A nanobody against the transcriptional repressor NrdR

The binder covers a mostly helical surface toward the C-terminal end of NrdR. Hydrophobic side chains lie there among lysines and glutamates, with a short loop running between the helices.

The target sequence is: MRCPKCKKSETRVIDSRDTNFSRQIRRRRECESCAFRFTTFEHIEAAHFVVIKKDGSREPYQREKIESGIWKSCEKRPVTEAQIEALLNNLEDKWSAHGKEIPTKLIGKGIMDGLKKIDEVAYIRFASVYRQFKDVESFKKELAKLLE

The starting nanobody is: DVQLVESGGGLVQPGGSLRLSCAASGRTGNIIVTGWFRQAPGKEREFVVAITFGGRTYDAVSLEGRFTISRDNAKNTVYLQINSLRPEDTAVYYCASIVLIDDEDLDELVLVLYWGQGTLVTVSS

Numbering is sequential along each chain, with no antibody scheme applied. Every structure and binding outcome here is computed, not measured. Each round makes two substitutions in the current lead, the best design so far, so neither can usually be judged alone.

In round 1, carrying T52I and L109F, the binder is predicted to bind worse than the starting design. In CDR2, isoleucine cannot keep the threonine's hydrogen bond to target E120, and it also loses touch with L146. In CDR3, phenylalanine retains the leucine's contacts with target K105, K109 and Y130 and adds M112. The lost hydrogen bond is a plausible cost.

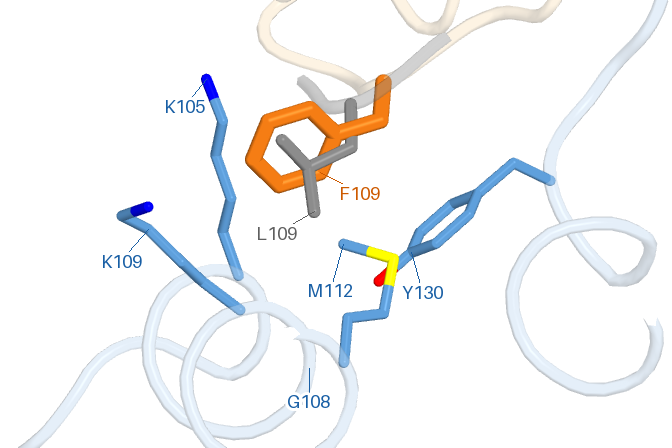
L109F is shown with target K105, K109, M112 and Y130, with the old side chain gray, the new one orange and target residues blue. These views use one predicted model apiece and draw its polar contacts as dashes; the text goes by what most predictions agree on, which may be fewer bonds.

In round 2, carrying L109F and L113M, the binder is expected to attach more firmly. The ring again reaches target M112, this time with binder T52 intact. Flexible methionine, also in CDR3, lies against target D135, V136 and F139, as leucine did. The ring's wider nonpolar contact may help, and both substitutions enter the current lead.

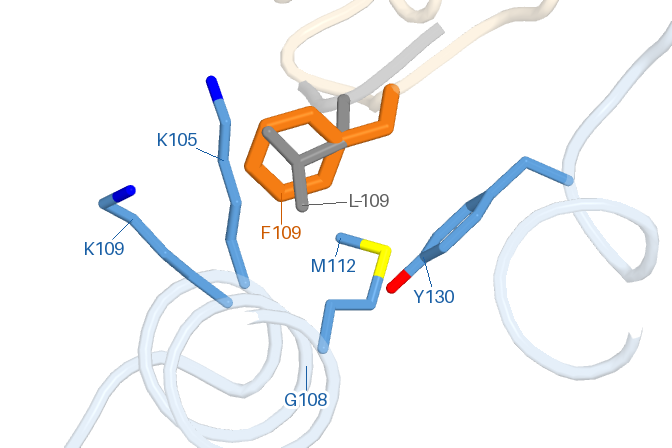
L109F is shown with target K105, K109, M112 and Y130.

In round 3, bearing I98Y and M113L, the binder is modelled to bind less strongly. The CDR3 tyrosine keeps isoleucine's contact with target F139, adds L143 and hydrogen bonds to D135, while leucine gains a backbone bond to F133. However, binder F47 and A50 lose F139, so the larger ring may disturb the fit around it.

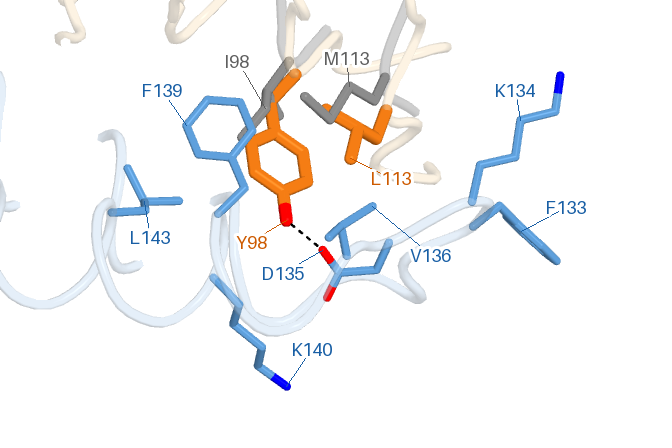
I98Y and M113L are shown with target F133, D135, V136, F139 and L143.

In round 4, the predicted affinity of the G35Y and R56N variant comes out far behind the current lead. In CDR2, arginine lay along target E120 and V121 and hydrogen bonded to the backbone of L146 and E148. The shorter asparagine bonds only to E120. In CDR1, tyrosine reaches target L146 where glycine hardly touched the target, but binder V33 and F47 lose F139. Both lost reach and crowding could contribute.

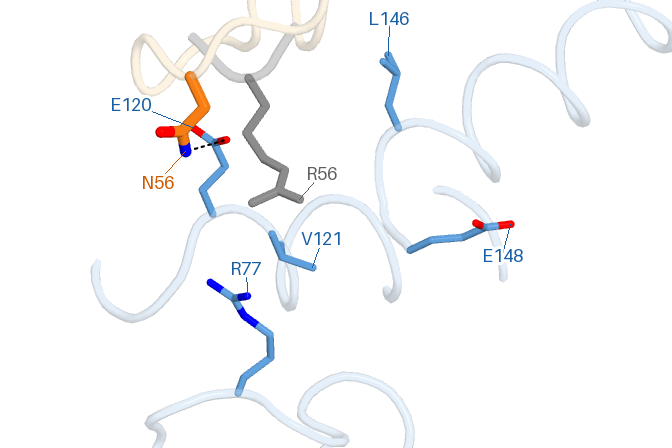
R56N is shown with target R77, E120, V121, L146 and E148.

In round 5, with R56I and V112F, binding would probably be severely compromised. Isoleucine touches only target E120 and has no side-chain donor to replace arginine's hydrogen bonds. In CDR3, the bulkier residue 112 exchanges target F133 for K134, and neighboring binder L111 loses its backbone bond to target R131. Both loops appear less well anchored.

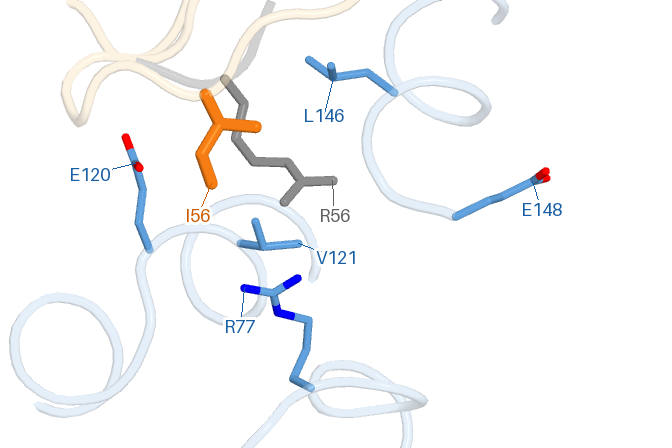
R56I is shown with target R77, E120, V121, L146 and E148.

In round 6, for the R56Y and F109V variant, the computed strength of binding shrinks sharply. The complex cannot be modelled reliably, so the new contacts are unknown. Chemically, tyrosine lacks arginine's charge and multiple donors, and valine offers much less surface than phenylalanine to target M112 and Y130.

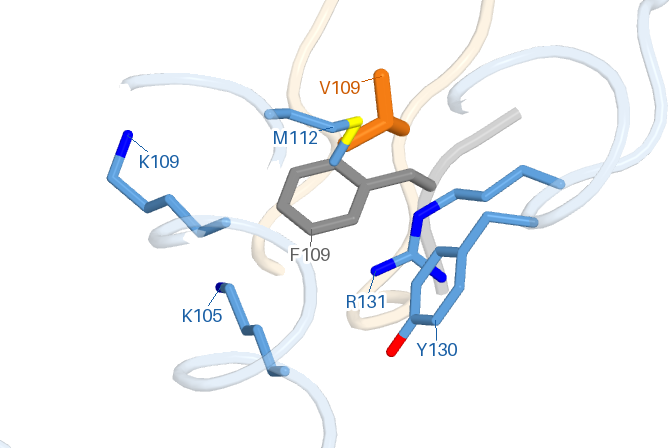
F109V is shown with target K105, K109, M112 and Y130.

In round 7, carrying L106Y and F109L, the binder is predicted to bind far worse than the current lead. CDR3 residue 106 had a backbone hydrogen bond to target K54, which the tyrosine only grazes. Leucine at 109 gives up target M112, and binder R56 loses its bond to the L146 backbone. Such scattered losses suggest that the binder sits differently.

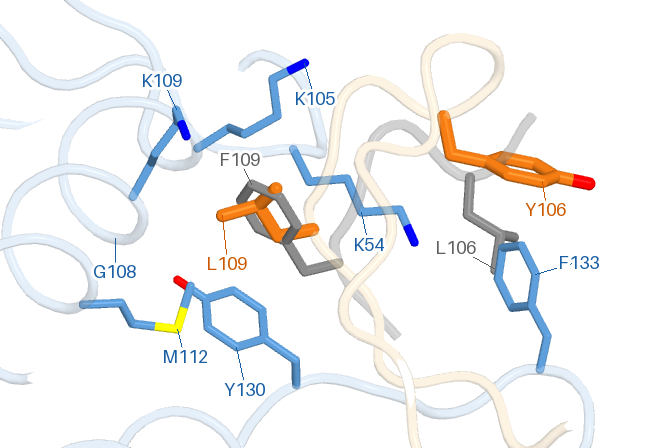
L106Y and F109L are shown with target K54, K105, K109, M112 and Y130.

In round 8, carrying R56I and V110L, the binder is expected to attach much less firmly. Isoleucine again reaches only target E120. CDR3 residue 110 leaves target F133, and binder L111 loses its backbone bond to R131. The repeated pattern suggests that arginine's long reach matters at 56, despite the like charge of target R77 nearby.

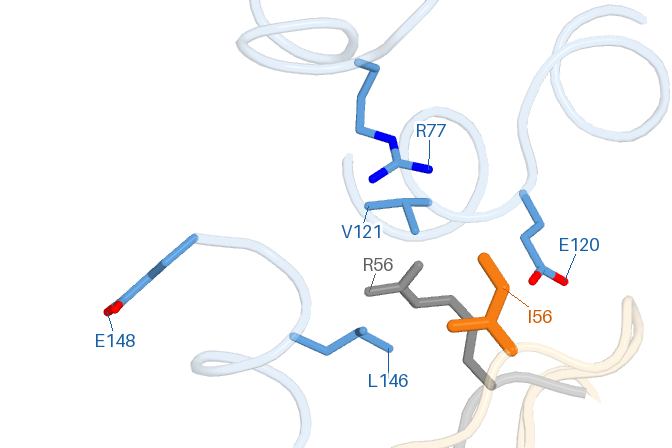
R56I is shown with target R77, E120, V121, L146 and E148.

In round 9, bearing D107E and F109Y, the binder is modelled to bind less strongly. The CDR3 aspartate formed a salt bridge with target K105, which the longer glutamate scarcely touches. Tyrosine keeps target K105, K109 and M112 but loses Y130. Even conservative substitutions can spoil a contact, presumably because position matters as well as chemical class.

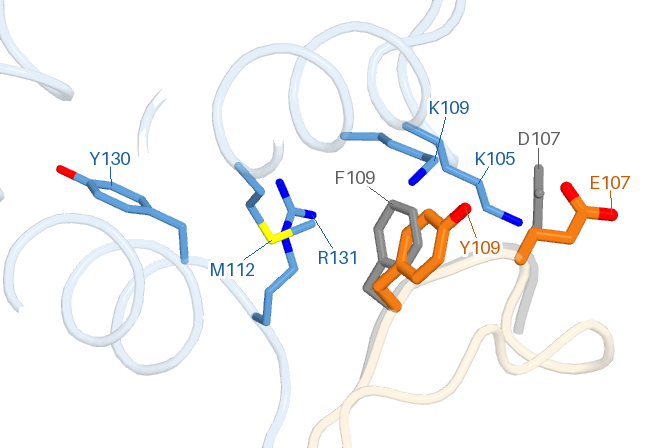
D107E and F109Y are shown with target K105, K109, M112 and Y130.

In round 10, the predicted affinity of the I32L and G54R variant comes out ahead. In CDR1, leucine extends isoleucine's contact with target I124 to Y123. In CDR2, arginine keeps glycine's backbone bond to target E120, rests against that residue and hydrogen bonds to the K116 backbone. Both plausibly tighten the hold on this stretch, and both join the current lead.

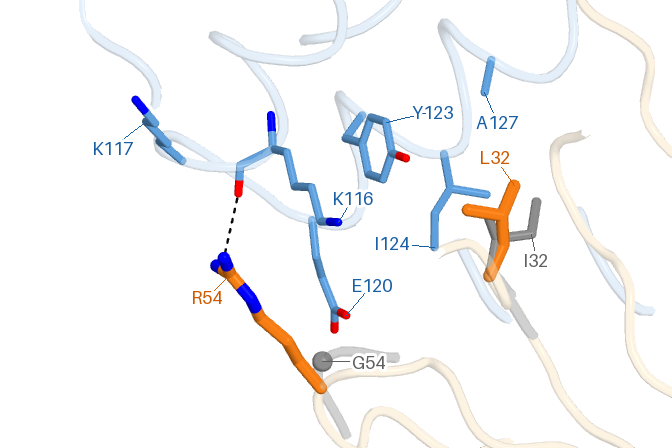
I32L and G54R are shown with target K116, E120, Y123 and I124.

In round 11, with Y58A and V110I, binding would probably be about unchanged. The CDR2 tyrosine covered target E142, K145 and L146, whereas alanine touches only L146. Isoleucine reaches target F133, which valine no longer contacts in the current lead. Either the effects cancel or neither matters much, and the pair is not carried forward.

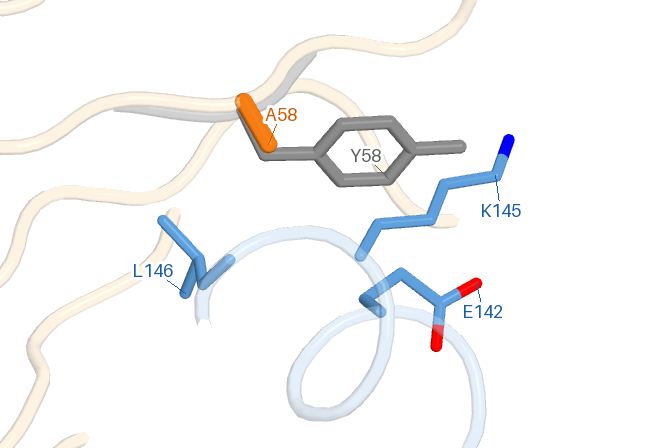
Y58A is shown with target E142, K145 and L146.

In round 12, for the Y58D and L111F variant, the computed strength of binding drops steeply. No dependable model emerges to explain it. In the current lead, binder L111 nestles among target S128, Q132 and V136 while its backbone bonds to R131 and F133, so a ring may not fit. Aspartate at 58 could also be repelled by target E142.

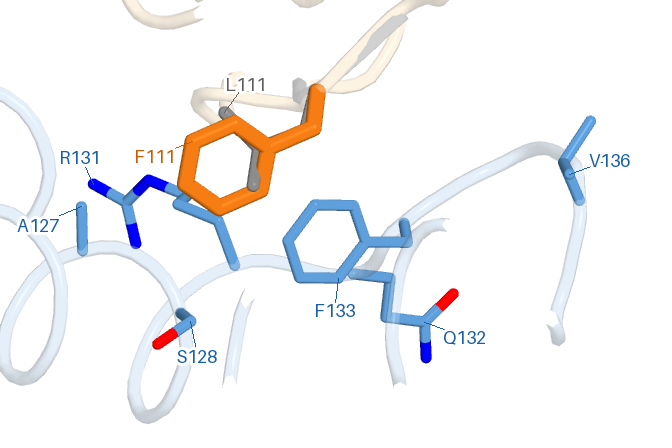
L111F is shown with target A127, S128, R131, Q132, F133 and V136.

In round 13, carrying L106E and V110A, the binder is predicted to bind better. Glutamate keeps the backbone bond to target K54 and adds a salt bridge with it. Alanine, like valine, only skims target Y130 and R131, while binder L111 gains A127. The new charge pair is the likeliest explanation, and both substitutions pass into the current lead.

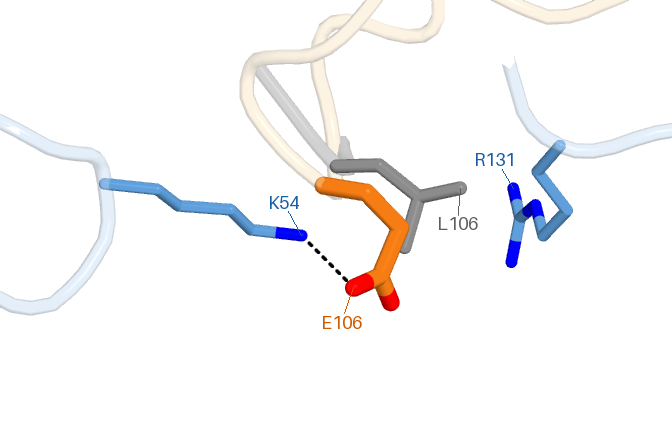
L106E is shown with target K54 and R131.

In round 14, carrying Y58D and F109L, the binder is expected to attach less firmly. Aspartate keeps target K145 and L146 but loses the similarly charged E142. Leucine holds target M112 this time but loses K109. As in earlier models, it covers less of the patch than phenylalanine, which may contribute.

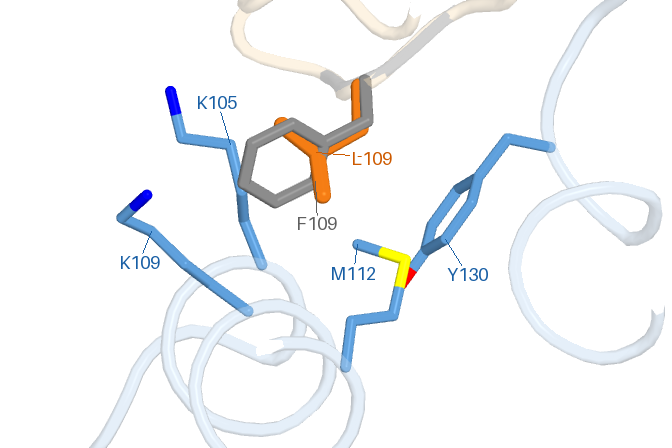
F109L is shown with target K105, K109, M112 and Y130.

In round 15, bearing E106L and F109L, the binder is modelled to bind far less strongly. These reversions remove the charge that paired with target K54 and the ring that lay against M112. Its placement is too uncertain to assign contacts, but the result is consistent with at least one of those features mattering.

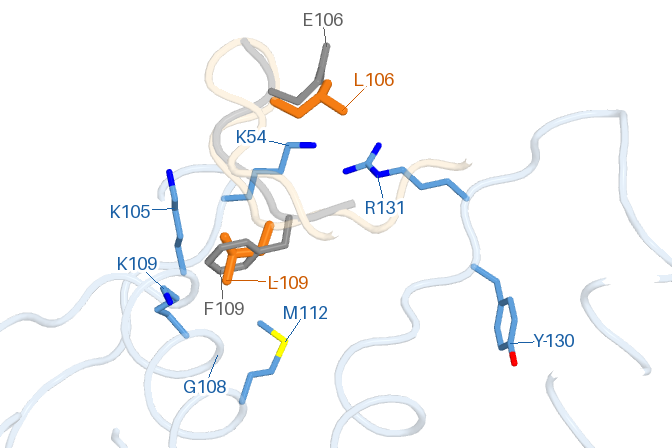
E106L and F109L are shown with target K54, K105, K109, M112 and Y130.

In round 16, the predicted affinity of the Y58F and E108D variant comes out far behind. Phenylalanine trades target K145 for L143, and the CDR3 aspartate keeps Y130 and adds K54. Binder framework residue W115 loses a hydrogen bond to target D135. These modest shifts do not explain so large a drop.

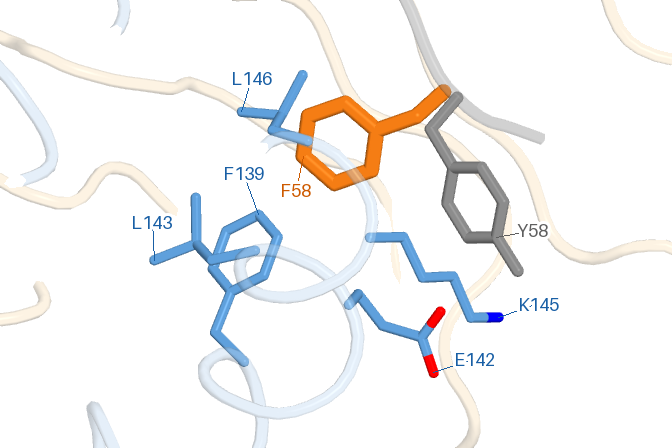
Y58F is shown with target E142, L143, K145 and L146.

The best design overall comes from round 13. It carries I32L, G54R, L106E, L109F, V110A and L113M, has a confidently modelled interface and is predicted to bind far better than the start.

Its sequence is: DVQLVESGGGLVQPGGSLRLSCAASGRTGNILVTGWFRQAPGKEREFVVAITFRGRTYDAVSLEGRFTISRDNAKNTVYLQINSLRPEDTAVYYCASIVLIDDEDEDEFALVMYWGQGTLVTVSS

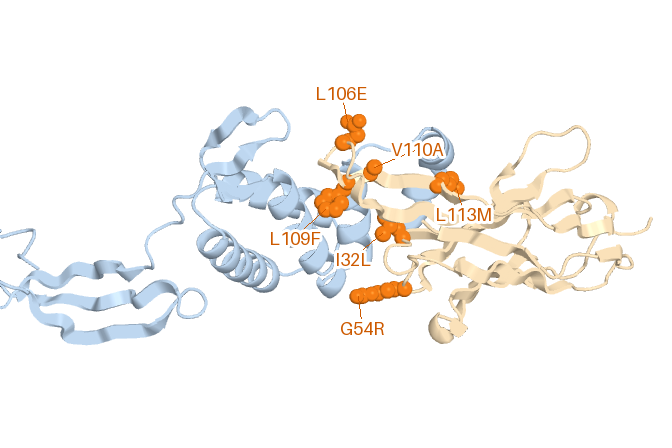
The final complex is shown with the target pale blue, the binder pale orange and side chains that differ from the start as orange spheres.

Against NrdR, the predictions favor nonpolar cover edged with well-placed polar groups. Target F139 is surrounded by binder V33, F37, F47, I98 and M113, while target Y123 and I124 take binder L32 and F53. Phenylalanine at binder 109 spans target M112, Y130 and the adjacent lysines, and binder L111 holds the target's loop through backbone bonds. In CDR2, the favored arrangement is threonine at 52 bonding to target E120, with arginines at 54 and 56 reaching the target's backbone. In CDR3, it is acidic residues at 102 and 107 for target K105, at 103 for R131 and at 106 for K54.

With the caution that substitutions came in pairs, the predictions argue against replacing binder T52, R56 or F109, lengthening D107, putting aspartate at 58 or 108, or introducing rings at 35, 98, 106, 111 or 112. Binder position 110 appears content with a small side chain.